# Nanobody substitutions against a bacterial YchJ-like protein

The target was a bacterial YchJ-like middle NTF2-like domain-containing protein.

Target sequence: MNCPCGNSQQSYETCCKKFHEGTPPSTAIELMRSRYSAYALKNADYIMDTTHPKSPYFEKKRTRWKHAILMFCNQNTFNQLEILDYGENWVHFKAYVSDFVLNEKSTFEKINQRWFYLKGELSQKATNPG

Starting nanobody, numbered sequentially along the chain: QVQLQESGGGSVQAGGSLKLSCAASGRTSSIDFYGWFRQAPGQDREFVATINRRGGTNYADSVKGRFTISRDNAKNTGYLQMNSLKPEDTAVYYCAALEFFGRGFHPRILYWGQGTQVTVSS

Predicted complex (target, then binder):
Amino acid sequence: MNCPCGNSQQSYETCCKKFHEGTPPSTAIELMRSRYSAYALKNADYIMDTTHPKSPYFEKKRTRWKHAILMFCNQNTFNQLEILDYGENWVHFKAYVSDFVLNEKSTFEKINQRWFYLKGELSQKATNPG
Amino acid sequence: QVQLQESGGGSVQAGGSLKLSCAASGRTSSIDFYGWFRQAPGQDREFVATINRRGGTNYADSVKGRFTISRDNAKNTGYLQMNSLKPEDTAVYYCAALEFFGRGFHPRILYWGQGTQVTVSS
């Protein structure tokens, strides 16, 4: 079974599973792919644990945050991830989620040798299903 | 700001039915998702069901085939029809509403109601 992140036809077991089990991603791209897989697999704890404490999306009320993530995951299918461009601390990608495509440039920061998602900027505002 | 008010809870015998409602009010009417969660004593809240603006639904495995979520966009109200109720369904049921997808690939705003008790007797 292919990993949800779509990386080179690898299985989940040979791709993102190690990150979800505690191995820190080595690059921003690895983190981004592992977070996409976490959304597809409804692993809300991984999303929360890899979000930068200074992110505008960080929610101090962890239980409420977990429920919001799970509601998002339960409402959507995660169909494809397409990397468009990247640098050391950013990734520009298209995420194919349900009926729409999110075109986002995400930025990341490394703290104590661990990568964290910091924020995203959309190329244009995503529209609700179209 | 959105406020949610649940109604329709109560006591019922096993095998019975209840219909919960979640009326949304406030400044924003752009609710993308209604969801229902429940919390039994001593447990964390668990996901029950969700419905998007276009009527797409998803359910926890424990309720599939017995519960039906729906919404009335004109009334800004979500509903949860609960059939074939079991004692294990006893919980406080919370409505949730989210405003997603207009703001990108990350979960954001979550509004909760106060909860409504559902009790299912043997």
């Amino acid at each position: 079974m292919n990993c949800p992140c779509g990386n080179s036809q690898q299985s989940y077991e040979t791709c993102c599973k190690k990150f979800h089990e505690g191995t820190p991603p080595s690059t921003a791209i690895e983190l981004m792919r592992s977070r996409y897989s976490a959304y597809a697999l409804k692993n809300a704890d991984y999303i929360m644990d890899t979000t930068h404490p200074k992110s505008p999306y960080f929610e101090k009320k962890r239980t409420r945050w977990k429920h919001a993530i799970l509601m998002f995951c339960n409402q959507n299918t995660f169909n494809q991830l397409e990397i468009l461009d990247y640098g050391e601390n950013w990734v520009h990608f298209k995420a194919y989620v349900s009926d729409f495509v999110l075109n986002e440039k995400s930025t990341f920061e490394k703290i104590n040798q661990r990568w964290f998602y910091l924020k995203g900027e959309l190329s244009q505002k995503a529209t609700n299903p179209g | 700001q959105v406020q949610l008010q649940e109604s329709g809870g109560g006591s019922v015998q096993a095998g019975g039915s209840l219909k919960l409602s979640c009326a949304a009010s406030g400044r924003t009417s752009s609710i993308d998702f209604y969801g229902w969660f429940r919390q039994a004593p001593g447990q964390d809240r668990e996901f029950v069901a969700t419905i998007n603006r276009r009527g797409g639904t998803n359910y926890a495995d424990s309720v599939k085939g017995r519960f039906t979520i729906s919404r009335d966009n004109a009334k800004n109200t979500g509903y949860l029809q609960m059939n074939s109720l079991k004692p294990e369904d006893t919980a406080v049921y919370y409505c949730a509403a989210l405003e997603f997808f207009g703001r990108g690939f990350h979960p954001r705003i979550l509004y909760w109601g106060q909860g409504t008790q559902v009790t299912v007797s043997s």

All structures and effects on binding below are a prediction model's best guesses, and none was measured.

Step 1. With N52D, R54D and F101L, the binder was predicted to hold the target more loosely than the starting design, which remained the template. Binder N52 had hydrogen-bonded to target Q75 and R54 had formed a salt bridge with target D99, while F101 had no consistent partner. The variant could not be placed reliably. An aspartate facing D99 would plausibly turn attraction into repulsion, although that substitution was not tested alone.

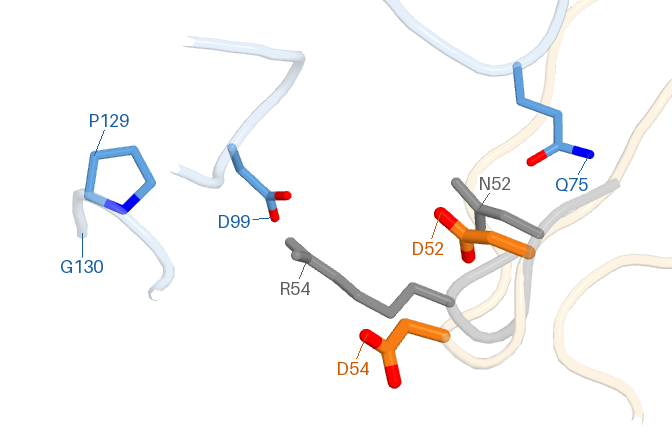
Binder R54D and N52D near target Q75, D99 and P129, with old side chains gray, new ones orange and target residues blue. In every panel, a dashed line is a polar contact in that particular model; a bond that most other predictions lack is treated as absent in the text.

Step 2. Status of D32G, L98K and G102Q: predicted affinity diminished versus the template. In CDR3, L98 had rested against target M71 and G102 had grazed target A126; D32 in CDR1 had no lasting contact. No dependable complex emerged, perhaps because lysine brought a charge to a nonpolar contact.

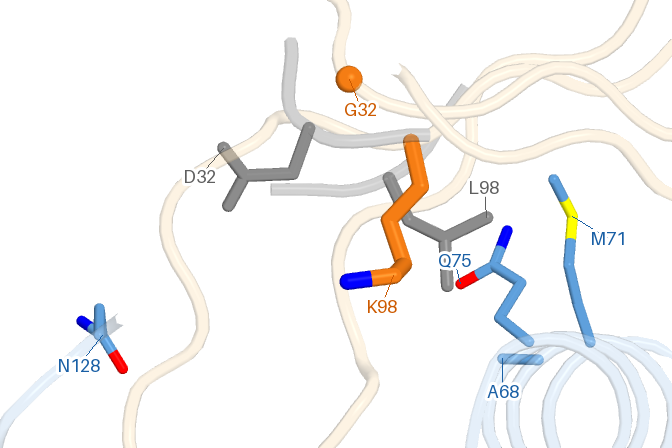
Binder L98K and D32G with target A68, M71, Q75 and N128.

Step 3. The combination of F100Y, F105W and H106Y was likely an improvement, and it became the template. These CDR3 residues kept their aromatic packing and added hydrogen bonds. Y100 stayed against target F72 and bonded to target N76. W105 occupied the pocket lined by target Y39, F72, F78 and L102 and bonded to target E104. Y106 remained on target Y57 and bonded to target E104 and Y117. Rings bearing polar groups seemed to suit this partly polar surface, though no single substitution could be credited.

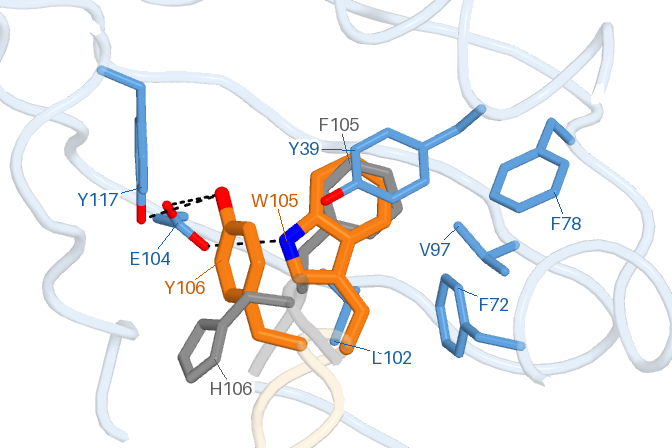
Binder F105W and H106Y among target Y39, F72, F78, L102, E104 and Y117.

Step 4. According to the prediction, the D32Y, G56S and P107N variant bound worse than the template. The backbone of G56 in CDR2 had hydrogen-bonded to target Q75, P107 in CDR3 had leaned on target A68, and D32 had no regular partner. The new pose was uncertain, but replacing a flexible glycine and a rigid proline may have reshaped the loops.

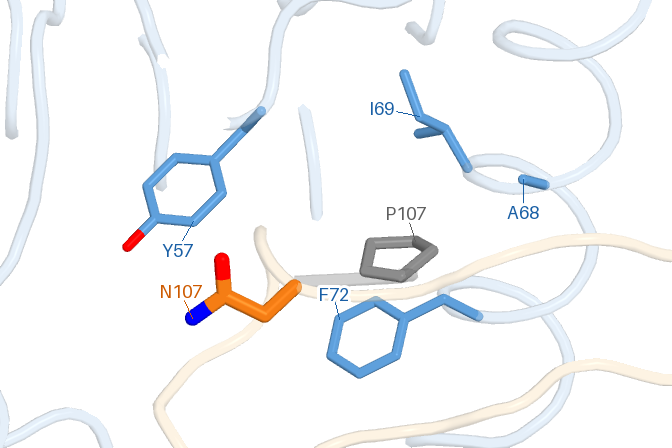
Binder P107N, overlaid on the template's pose, near target Y57, A68, I69 and F72.

Step 5. The R103I variant, set against the template, was a weaker predicted binder. This CDR3 arginine had lain against target P129, and the isoleucine variant found no convincing placement. That contact hardly explained the result, though a long, charged side chain may have suited the site better than a short, branched one.

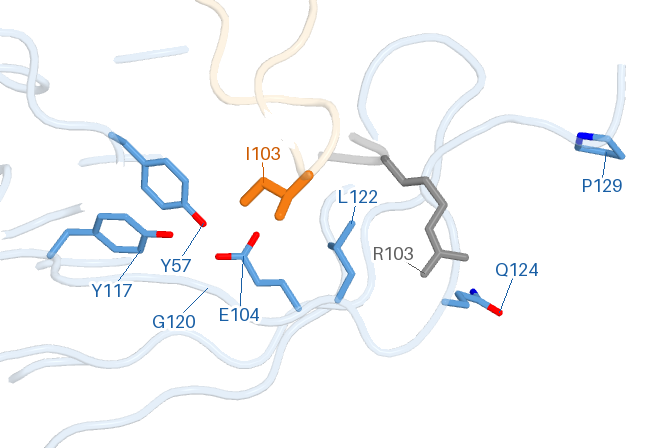
Binder R103I near target Y57, E104, L122 and P129.

Step 6. With Y34M, R54K and I109R introduced, binding was expected to improve, and all three entered the template. K54 preserved the salt bridge to target D99, M34 only brushed target M71 as the tyrosine had, and R109 placed a positive charge near target R64. Binder I51 gained a backbone hydrogen bond to target Q75, while T50 and N52 lost their bonds to it and F33 left target M71. These contacts did not explain the gain.

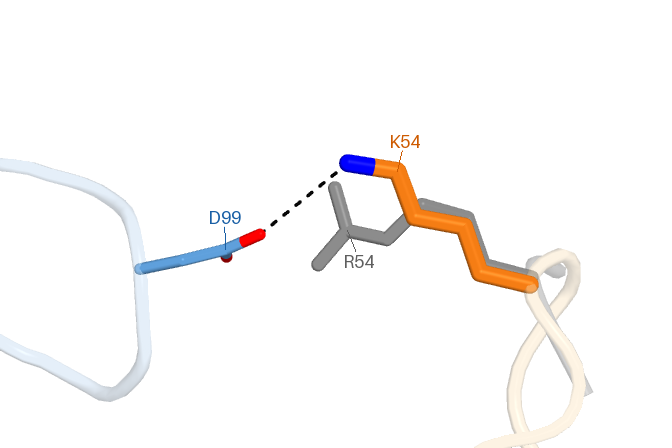
Binder R54K beside target D99.

Step 7. With A96L, the binder was predicted to hold the target far more loosely than the template did. A96, at the base of CDR3, had sat against target M71. The variant gave no trustworthy pose, possibly because a branched leucine could not fit where a methyl group had been.

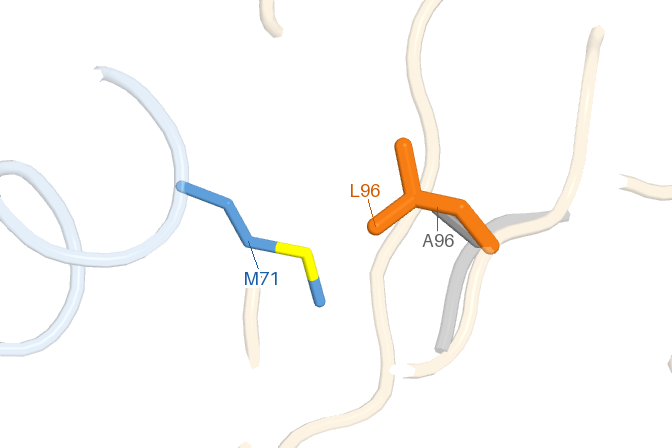
Binder A96L, overlaid on the template's pose, beside target M71.

Step 8. Status of A96M, L98P and L110F: computed affinity fell below the template's. M96 reached beyond target M71 to H67 and A68, and F110 exchanged target H67 for E59 and W65. P98 kept only M71 of the leucine's target partners, losing A68 and F72. The wider reach of the larger residues apparently did not make up for the lost packing or for proline's constraint on the backbone.

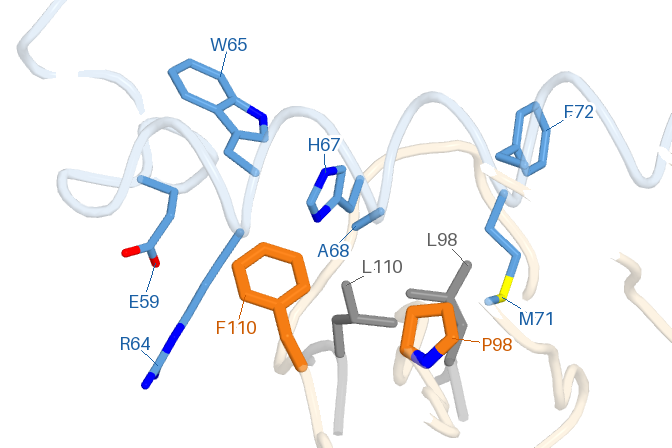
Binder L110F and L98P with target E59, R64, W65, A68, M71 and F72.

Step 9. The set G56Y, Y106P and R109P was likely a large setback. G56 had bonded to target Q75, Y106 had bonded to target E104 and Y117, and R109 had sat near target R64. The variant's position was unresolved. Proline could supply neither the aromatic ring nor the hydroxyl of Y106, and two new prolines may also have distorted CDR3.

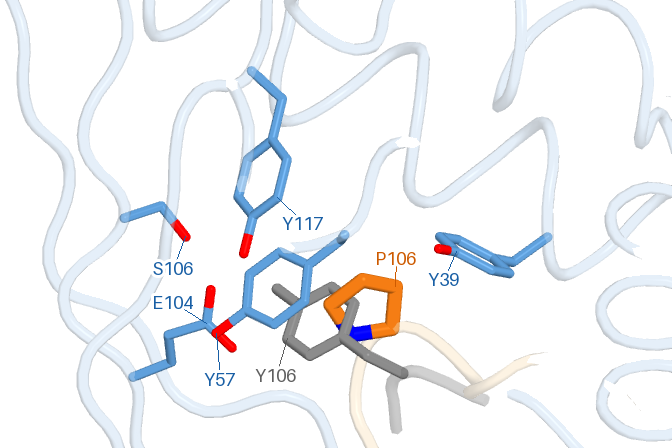
Binder Y106P near target Y39, Y57, E104 and Y117.

Step 10. According to the prediction, the F101L, R103F and G104W variant bound less well than the template. F103 settled against target Y57 and L122, and W104 against target F72 and L102, where their predecessors had made only glancing contacts. However, L101 lost target Y57 and binder Y100 lost target F72. The new rings may have displaced useful packing.

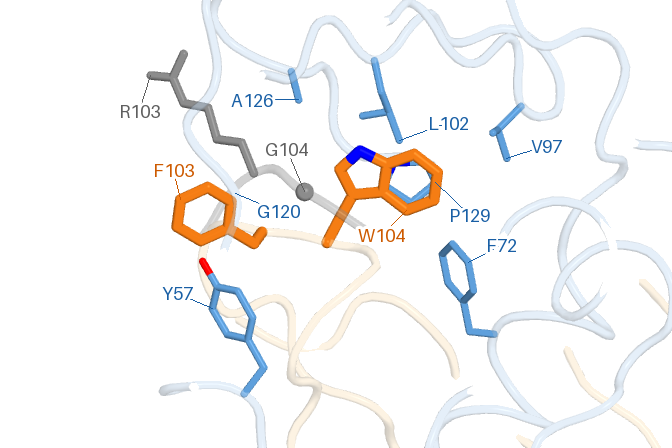
Binder G104W and R103F with target Y57, F72, V97 and L102.

Step 11. The Y106W variant, set against the template, was modelled as a weaker binder. Tryptophan still touched target Y57 but gave up both the packing and the hydrogen bonds with target E104 and Y117. This isolated substitution suggested that an aromatic ring was not enough, and that tyrosine's shape and hydroxyl mattered.

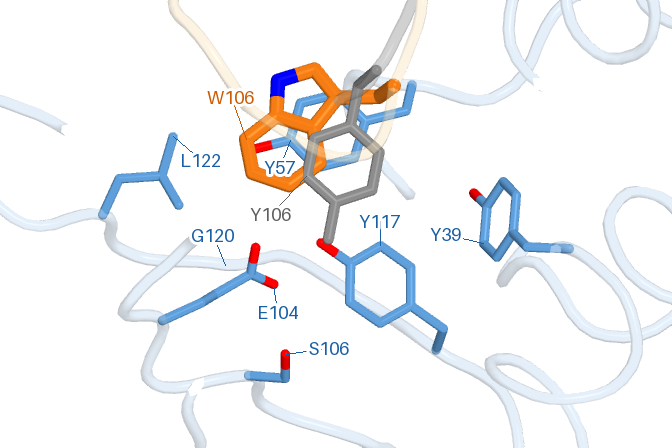
Binder Y106W near target Y57, E104, Y117 and L122.

Step 12. With G35S, Y106F and P107G introduced, binding was expected to weaken greatly. G35 had skimmed target M71, Y106 had bonded to target E104 and Y117, and P107 had rested on target A68. No reliable pose was obtained. Removing the hydroxyl and loosening the adjacent backbone were plausible causes, but could not be separated from G35S.

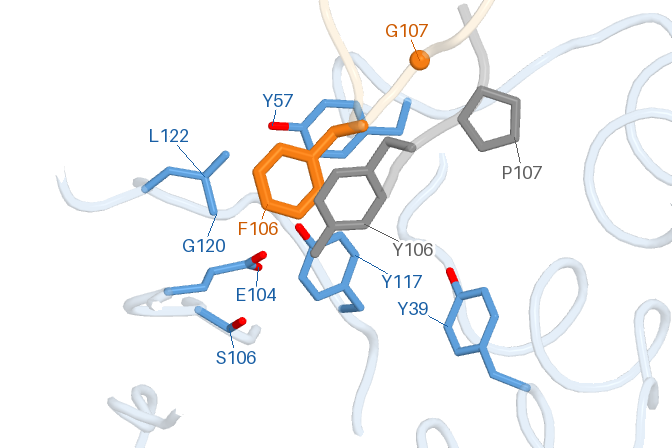
Binder Y106F and P107G, overlaid on the template's pose, near target Y57, E104 and Y117.

Step 13. With F33E, the binder was predicted to hold the target far more tightly, and it became the template. The CDR1 phenylalanine had contacted target F72 and Q75, whereas glutamate lay along target M71 and Q75. Binder N52 regained its hydrogen bond to Q75 and P107 added target I69 and F72, although the backbone bonds of binder R45 and I51 were lost. E33 formed no salt bridge, so the benefit may have come from a slimmer, polar side chain letting the loops settle.

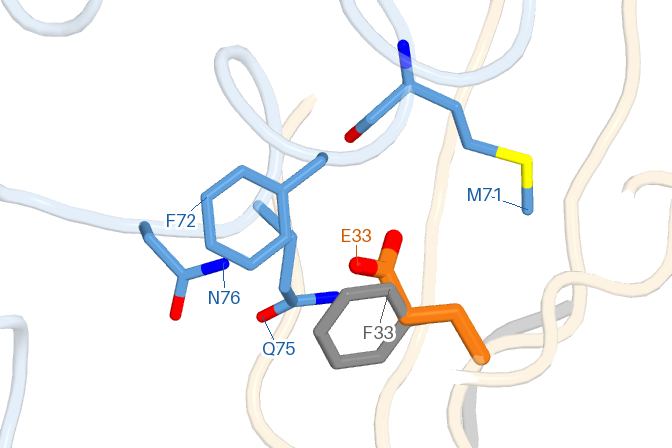
Binder F33E beside target M71, F72, Q75 and N76.

Step 14. Status of K54S, P107N and L110I: predicted affinity dropped sharply versus the template. K54 had paired with target D99, P107 had covered target A68, I69 and F72, and L110 had met target R64, H67 and A68. The complex could not be modelled with confidence. Serine could not keep the salt bridge, and the other substitutions may have spoiled the fit along the target helix.

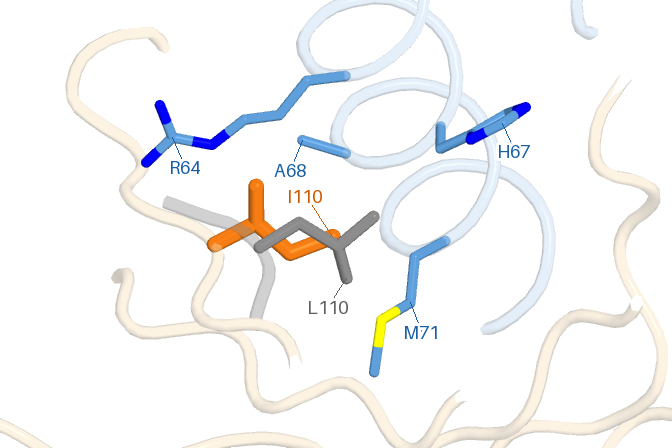
Binder L110I near target R64, H67, A68 and M71.

Step 15. Together, I51T, R53E and L98V were likely a major setback. Position 51 stayed at the fringe of target Q75, E53 lost the arginine's contact with target G130, and the shorter V98 no longer reached target F72. Binder K54 also lost its salt bridge to target D99, and N52 its bond to target Q75. An acid next to K54 may have disturbed that charge pairing.

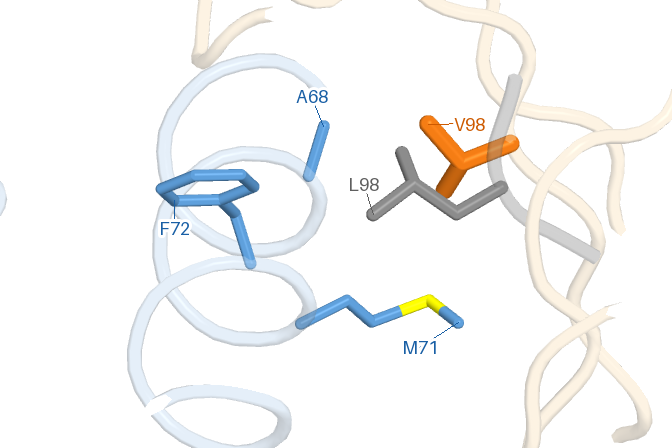
Binder L98V beside target A68, M71 and F72.

Step 16. According to the prediction, the E33I, G56S and P107S variant bound far worse than the template. I33 retained target M71 and Q75, and S56 kept the backbone bond to Q75. S107, however, lost target A68 and I69 and only grazed F72. Binder F101 left target Y57 and Y106 lost its bond to target E104, suggesting that the proline had helped hold CDR3 in shape.

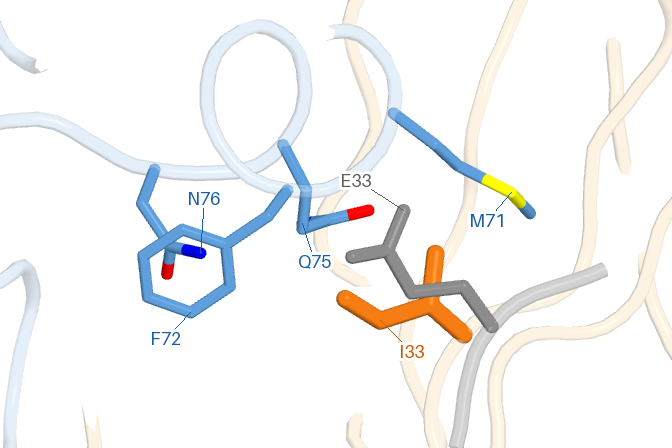
Binder E33I beside target M71, F72, Q75 and N76.

Step 17. The E33V, R53K and P107N variant, set against the template, was a much weaker predicted binder. V33 kept target M71 and Q75, K53 lost target G130, and N107 retained only a faint touch on target F72. Binder F101 again left target Y57, Y106 lost its bond to target E104, and Y100 came off F72. The recurring losses pointed to the proline, although both variants had also replaced E33.

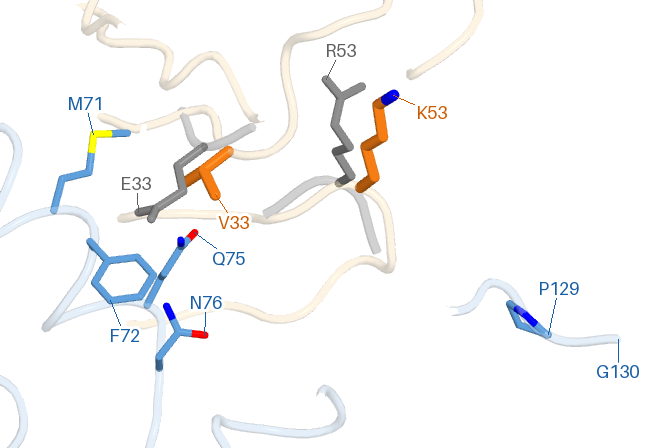
Binder E33V and R53K with target M71, Q75, P129 and G130.

The best design was the template from step 13, carrying F33E, Y34M, R54K, F100Y, F105W, H106Y and I109R. It was predicted to bind far better than the starting nanobody, with a confidently modelled interface.

Final sequence: QVQLQESGGGSVQAGGSLKLSCAASGRTSSIDEMGWFRQAPGQDREFVATINRKGGTNYADSVKGRFTISRDNAKNTGYLQMNSLKPEDTAVYYCAALEYFGRGWYPRRLYWGQGTQVTVSS

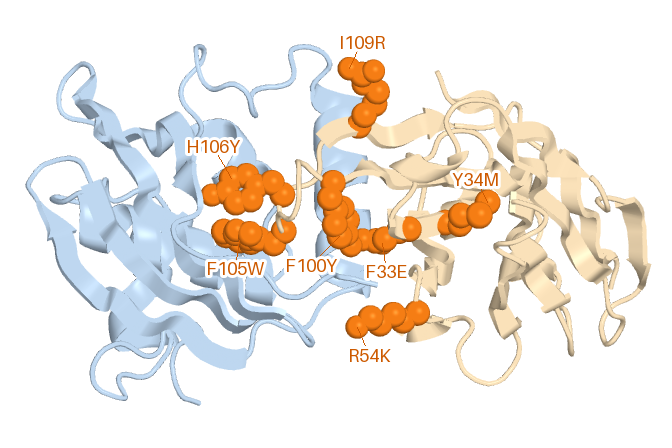
The whole final complex, with the target pale blue, the binder pale orange and side chains that differ from the start as orange spheres.

Overall, the predictions favored CDR3 aromatics that could also form hydrogen bonds. Binder W105 filled the pocket around target Y39, F72, F78 and L102 and bonded to target E104, while Y106 bonded to target E104 and Y117. Binder Y100 and F101 covered target F72 and Y57. Along the target helix from R64 to F72, the preferred binder residues were nonpolar and closely fitted: alanine at 96, leucines at 98 and 110, and proline at 107.

Around target N74 and Q75, the predictions favored a polar binder surface, with glutamate in place of phenylalanine at 33 and hydrogen bonds from T50, N52, N58 and the G56 backbone. A positive residue at binder position 54 complemented target D99, and framework residues F37, R45, F47 and W112 added packing on target H67, M71 and N74.

The substitutions most clearly disfavored were A96L, R103I and Y106W, each tested alone. Evidence from combined substitutions also argued against acids at binder positions 52 to 54, extra aromatic bulk at 103 and 104, and replacing G56, L98 or P107.